Side-chain replacements in a minibinder against a VOC family protein

The target was a VOC family protein from Bacillaceae. Its site comprised strands and helices rich in aromatic and aliphatic side chains, together with loops carrying several polar residues. The binder was a 66-residue miniprotein that met this site with two helices.

Target sequence: MKWHHAGIEVERLERSTAFYEKIFGFKEESCLKMGEEKIVFLTCGPIVIELIENREQTTGSSNLHFAWEVGDLAYWMSRLENWGLKPEEGPYRLDSGWDVIFYKGPDGEVIELVSKRTGVY

Starting binder sequence: DDFEEDLDMLLNLGRQIVENYERFRKRLIEIGASEEDLRELDESFQEIMQVYGQMMIQYFEYVKQQ

Predicted starting complex, target first:
Amino acid sequence: MKWHHAGIEVERLERSTAFYEKIFGFKEESCLKMGEEKIVFLTCGPIVIELIENREQTTGSSNLHFAWEVGDLAYWMSRLENWGLKPEEGPYRLDSGWDVIFYKGPDGEVIELVSKRTGVY
Amino acid sequence: DDFEEDLDMLLNLGRQIVENYERFRKRLIEIGASEEDLRELDESFQEIMQVYGQMMIQYFEYVKQQ
């Protein structure tokens, strides 16, 4: 597993997008819905941040997760199932060429796996 | 004001990076992940911390110029 992106839940998506753009030089790459959630992907060079709108998000609560790139998504889904984990959300096929899936770990932690589709350069 | 809230948010992200790493690493060990899997995670954590450190520097430089 290799680090692919950071996911951050935020109360106000547009405010947070502007914050990362203005201070850190991120650029909006895409805006989409994943399930019922509004999401913005921001990039700065090789760095990818996913902002996920959650109107109930508060300062000090846990709101960060990492997405891990895997070579074979089906293999990892099977390993996680053997570990007793069921998918929380997805799989989703994104226009970026990414397939993503979310799990919830035993302590409520978010685990996101990403696989790049064949032919994505 | 806004500066203090932004700083608190960024510091909280730093704490969560460490907590996510420790928790996920422990989980991988418990389910018998290979030494290669753990090494890749450790390398990824170093990369994440380098990015976080640079973001904190950029934040303070931005604030200093306001």

All structures and outcomes below came from computational prediction, and none from an assay. Each mutant was made from the current lead, initially the starting binder, and compared with it.

1. The mutant combining leucine 13 to asparagine and methionine 55 to lysine was expected to bind far less tightly than the starting binder. Leu13 had rested on target Ile8 and Leu64, and Met55 on target Tyr20 and Phe24. The mutant could not be placed reliably, but polar groups probably suited these nonpolar patches poorly.

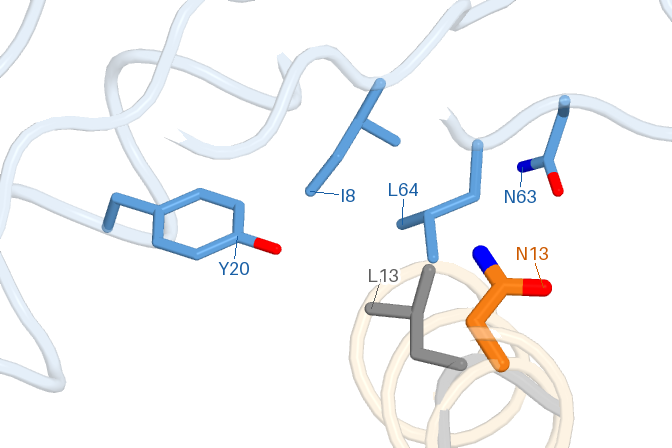
Leucine 13 to asparagine near target Ile8 and Leu64, with the old side chain gray, the new one orange and target residues blue. These views use one predicted model apiece and draw its polar contacts as dashes; some don't hold up in repeat predictions, and the text doesn't count them.

2. Isoleucine 17 to alanine, arginine 27 to valine and tyrosine 59 to phenylalanine made for a better predicted binder. Positions 17 and 59 kept their partners. Position 27 gave up salt bridges to target Asp107 and Glu109, kept Pro106 and gained Trp83 and Ile111. Nonpolar packing there may have been worth more than charge pairing, although no replacement was tested alone. This mutant became the current lead.

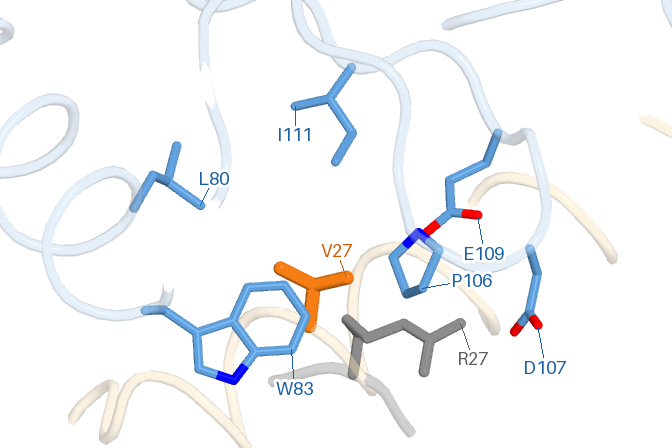
Arginine 27 to valine, with target Trp83, Pro106, Asp107, Glu109 and Ile111.

3. Under arginine 23 to tyrosine, valine 27 to arginine and isoleucine 48 to glutamate, computed affinity fell sharply. No dependable model of the complex emerged. Ile48 had lain against target Trp3, Phe66 and Trp68, where burying a carboxylate would probably be costly.

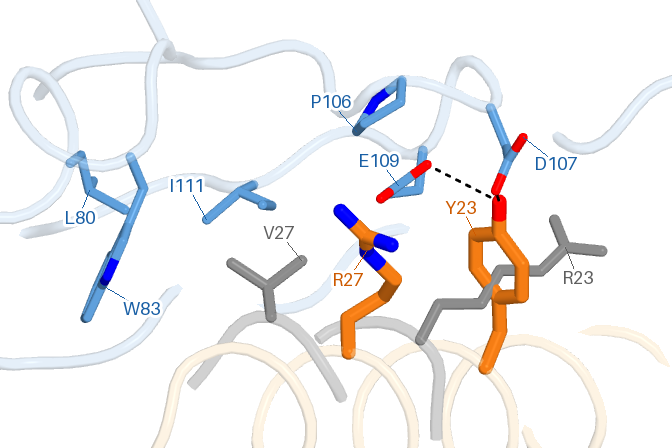
Valine 27 to arginine and arginine 23 to tyrosine, with target Trp83, Asp107 and Glu109.

4. With arginine 23 to asparagine, phenylalanine 24 to glutamate and aspartate 37 to valine, affinity was estimated to be lower than the current lead's. Glu24 hydrogen-bonded to target Trp68 but lost the ring's contact with Met1, while Asn23 no longer reached target Asp107. The new bond was plausibly poor compensation for putting a charge among hydrophobic neighbors.

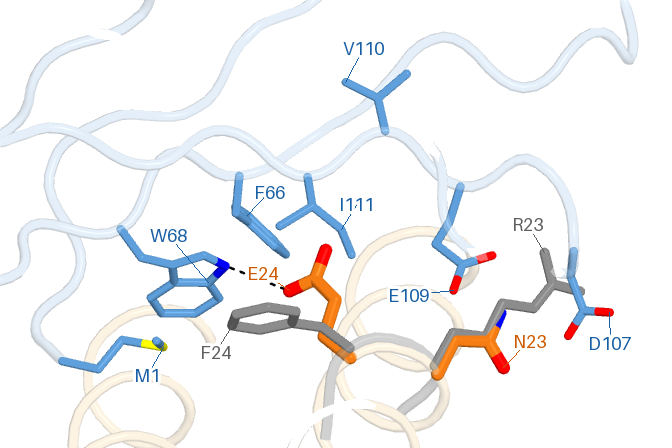
Phenylalanine 24 to glutamate and arginine 23 to asparagine, with target Met1, Trp68, Asp107 and Ile111.

5. The mutant carrying asparagine 20 to glutamine, isoleucine 31 to valine and valine 51 to alanine was predicted to bind about as well as the current lead, which was retained. Gln20 bonded to the target backbone at Leu64 instead of Val110. Val31 lost target Trp76 and Leu80 but kept Trp83, and Ala51 still met target Trp3 and Ile47. Smaller side chains apparently sufficed at both positions.

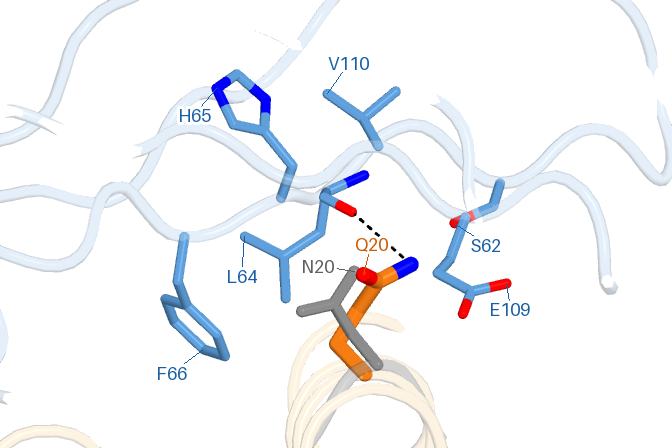
Asparagine 20 to glutamine, with target Leu64, His65, Phe66 and Val110.

6. Leucine 10 to tryptophan, glutamate 40 to leucine and isoleucine 48 to tyrosine made for a much weaker predicted binder. Tyr48 lost target Phe66 and Trp68, and Leu40 could not keep the hydrogen bond to the backbone of target Met1. The binder also shifted on the site, perhaps to accommodate the new rings.

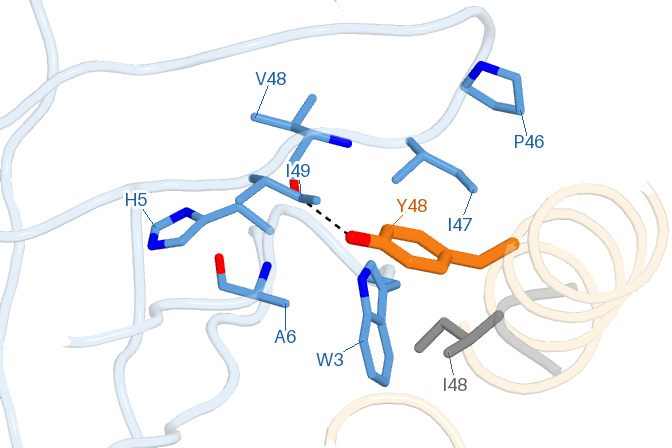
Isoleucine 48 to tyrosine, with target Trp3 and Ile47.

7. Under arginine 23 to phenylalanine, isoleucine 31 to arginine and isoleucine 48 to leucine, modelled affinity dropped steeply. Arg31 brought a positive charge close to target Arg79, Phe23 lacked the backbone bond to target Asp107, and Leu48 lost target Trp68. Repulsion and poorer fit may both have contributed.

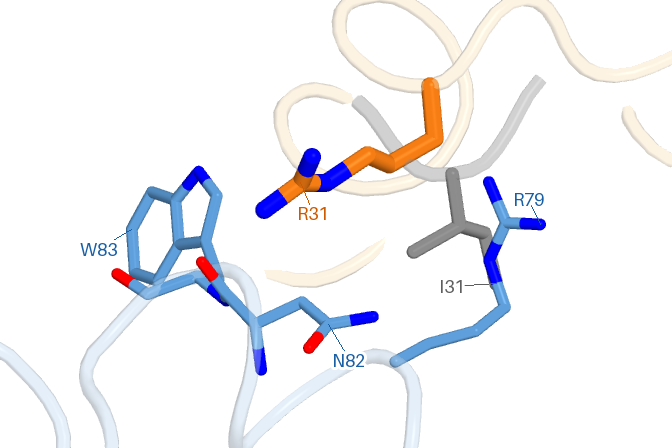
Isoleucine 31 to arginine near target Arg79 and Trp83, with the old binder overlaid on the new pose.

8. For asparagine 20 to glutamine, isoleucine 31 to valine and glutamate 40 to aspartate, estimated affinity was close to that of the current lead, which stayed in place. Gln20 and Val31 behaved as in mutant 5. The shorter Asp40 lost the backbone bond to target Met1, suggesting that this bond was dispensable.

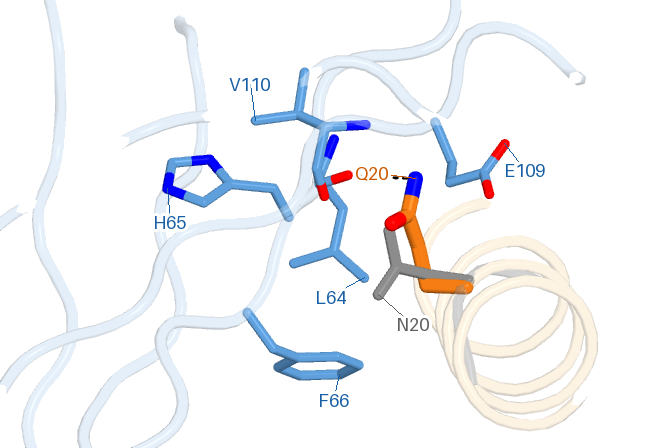
Asparagine 20 to glutamine beside target Leu64, Phe66 and Val110.

9. The mutant with aspartate 37 to leucine and serine 44 to glycine was expected to bind more tightly than the current lead. Leu37 kept target Trp76 and added Met1. Gly44 gave up serine's bond to the backbone of target Trp3 and only grazed that residue. Elsewhere, binder Lys26 gained a salt bridge to target Asp107, and binder Leu41 reached target Met1. Removing a side chain may have let the helices settle more favorably. Both replacements were carried forward in the new current lead.

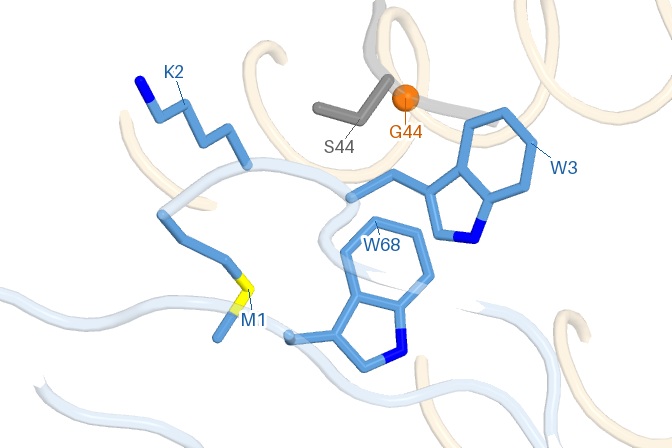
Serine 44 to glycine, with target Met1, Lys2, Trp3 and Trp68.

10. Alanine 17 to isoleucine, arginine 23 to alanine and leucine 37 to aspartate left predicted binding essentially unchanged, and were not adopted. Ile17 still touched target Phe66, while Ala23 lost target Asp107 and Asp37 lost target Met1. Neither Arg23 nor Leu37 therefore seemed essential, which hinted that Gly44 mattered more in mutant 9.

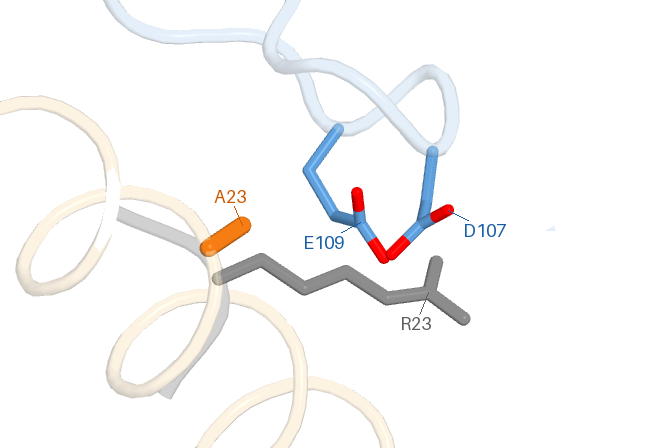
Arginine 23 to alanine, with target Asp107 and Glu109.

11. Under glutamate 40 to tryptophan, valine 51 to tryptophan and phenylalanine 59 to leucine, predicted affinity moved far downward. Trp40 scarcely met the target, and Leu59 kept the same partners. Trp51 added target Ala6 and Ile49, but binder Met9 and Leu13 lost target Phe19 and Ile8, respectively. Bulk on the second helix may have disturbed the first.

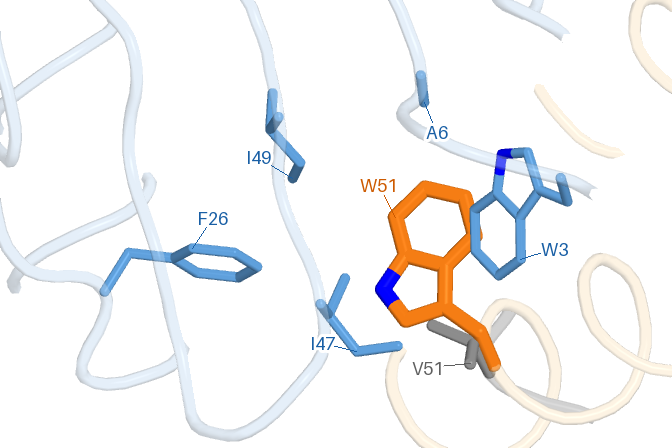
Valine 51 to tryptophan, with target Trp3, Ala6, Ile47 and Ile49.

12. With asparagine 20 to glutamine, valine 27 to arginine and leucine 37 to aspartate, affinity was estimated to be below the current lead's. Arg27 regained its salt bridges to target Asp107 and Glu109, but binder Arg23 and Lys26 both lost hold of that aspartate. Since Gln20 and Asp37 had been tolerated earlier, Arg27 was the likeliest cause, perhaps by competing with its neighbors.

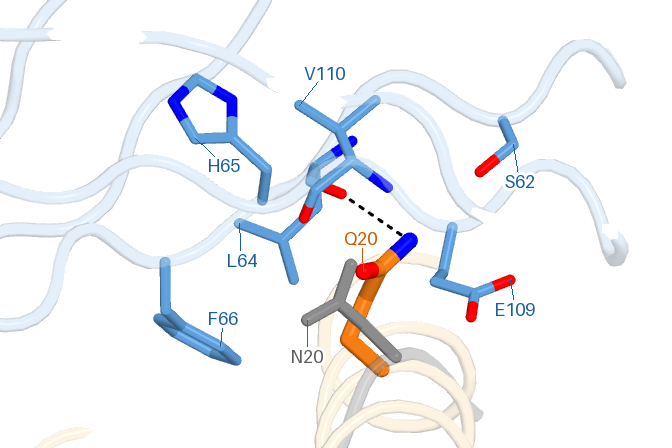
Asparagine 20 to glutamine among target Leu64, His65, Phe66 and Val110.

13. The mutant bearing asparagine 20 to tryptophan, glycine 44 to leucine and valine 51 to tryptophan was predicted to bind much less tightly than the current lead. Each larger side chain found new packing partners, yet binder Phe24 lost target Met1, and the hydrogen bonds to the target backbone at Met1 and Asp107 disappeared. The interface was probably overfilled.

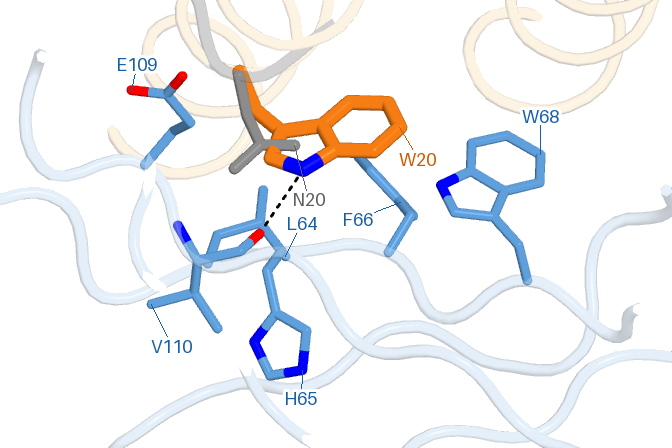
Asparagine 20 to tryptophan, with target His65, Phe66, Trp68 and Val110.

14. Arginine 23 to lysine, valine 27 to arginine and glycine 44 to threonine made for a far worse binder in the prediction. Lys23 lacked the backbone bond to target Asp107, although Arg27 again formed its salt bridges. Thr44 pressed against target Lys2, Trp3 and Trp68, while binder Leu41 and Glu47 lost target Met1 and Trp3, respectively. The branched threonine may have held the second helix away.

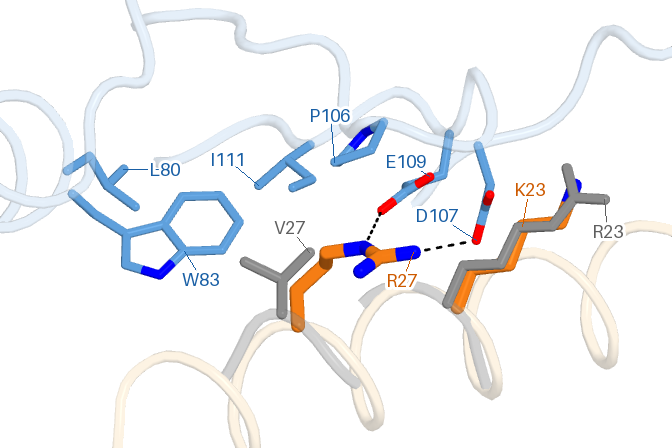
Valine 27 to arginine and arginine 23 to lysine, with target Trp83, Pro106, Asp107 and Glu109.

15. Under isoleucine 31 to valine and leucine 41 to alanine, computed affinity hardly moved, and the current lead stood. Val31 kept target Arg79 and Trp83, but Ala41 only brushed target Met1 and Trp68, and binder Gln16 lost hydrogen bonds to target Ser62 and Asn63. The contacts did not explain why these losses cost so little.

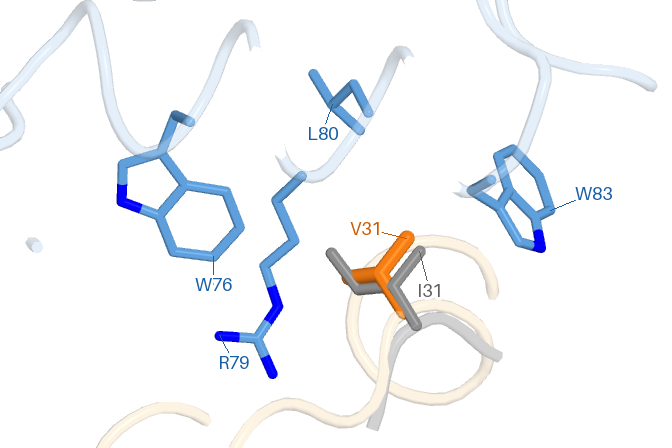
Isoleucine 31 to valine, with target Trp76, Arg79, Leu80 and Trp83.

16. For asparagine 12 to alanine, leucine 41 to methionine and isoleucine 48 to threonine, estimated affinity was far lower than the current lead's. Asn12 had been marginal to the interface, and Met41 kept leucine's partners. Thr48, smaller and more polar than isoleucine, lost target Trp3 and Trp68 and was the probable cause, though binder Gln16 also lost contacts.

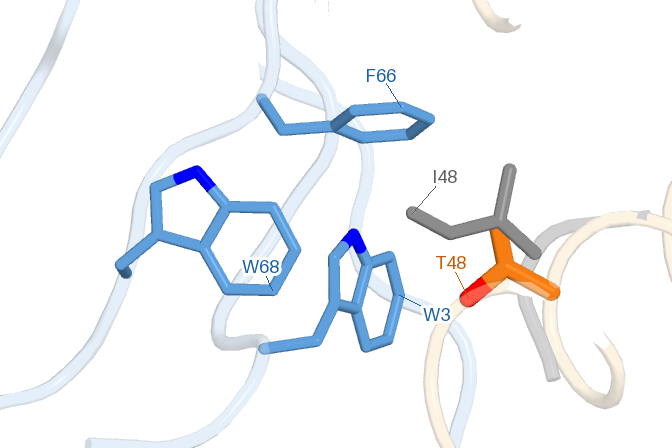
Isoleucine 48 to threonine, with target Trp3, Phe66 and Trp68.

17. The mutant combining arginine 23 to leucine, glycine 32 to alanine and glutamate 40 to tyrosine was expected to bind far less tightly than the current lead. Arg23 and Glu40 had bonded to the target backbone at Asp107 and Met1. Gly32 lay in the binder's connecting loop, which may have needed glycine's flexibility. Without a reliable model of the complex, the cause remained uncertain.

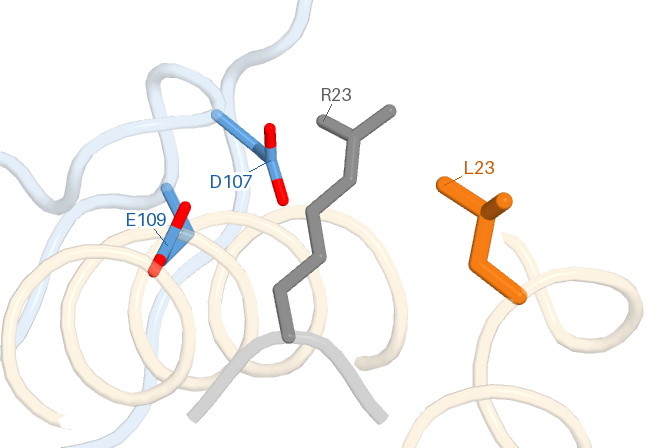
Arginine 23 to leucine near target Asp107 and Glu109, with the mutant overlaid on the earlier design's pose.

The best design overall was mutant 9, which had a confidently modelled interface and was predicted to bind far better than the starting binder. It carried isoleucine 17 to alanine, arginine 27 to valine, aspartate 37 to leucine, serine 44 to glycine and tyrosine 59 to phenylalanine.

Final binder sequence: DDFEEDLDMLLNLGRQAVENYERFRKVLIEIGASEELLRELDEGFQEIMQVYGQMMIQFFEYVKQQ

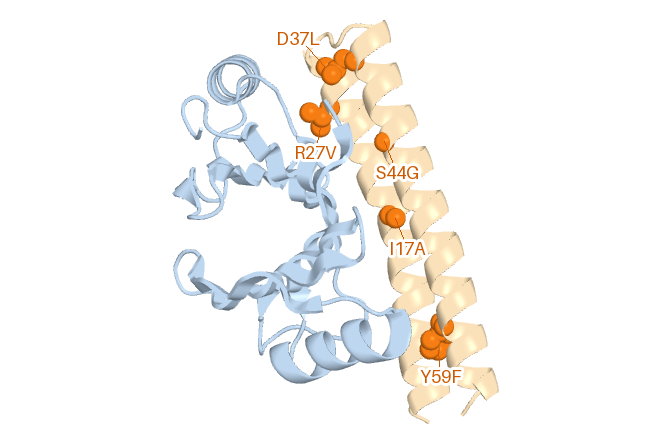
The final complex, with the target pale blue, the binder pale orange and side chains differing from the start shown as orange spheres.

Against this target, the predictions favored a closely fitted hydrophobic face, although shared replacements left each position's role an inference. Binder Ile48 sat against target Trp3, Phe66 and Trp68, and every mutant that replaced it, even with leucine, fared much worse. Binder Leu13, Phe24 and Met55 also appeared to need nonpolar side chains. Compact residues were favored elsewhere: valine at 27 against target Trp83 and Pro106, glycine at 44 beside target Trp3, valine or alanine at 51, and isoleucine or valine at 31. Binder Gln16, which was never varied, and asparagine or glutamine at 20 supplied hydrogen bonds to the target backbone.

The predictions disfavored charged or polar groups on the hydrophobic patches, arginine at binder position 27 despite its salt bridges, and a positive charge at position 31 beside target Arg79. Large hydrophobic residues at binder positions 23 and 40, and added bulk at 10, 44 and 51, appeared only in mutants with much weaker predicted binding, even when they made new contacts.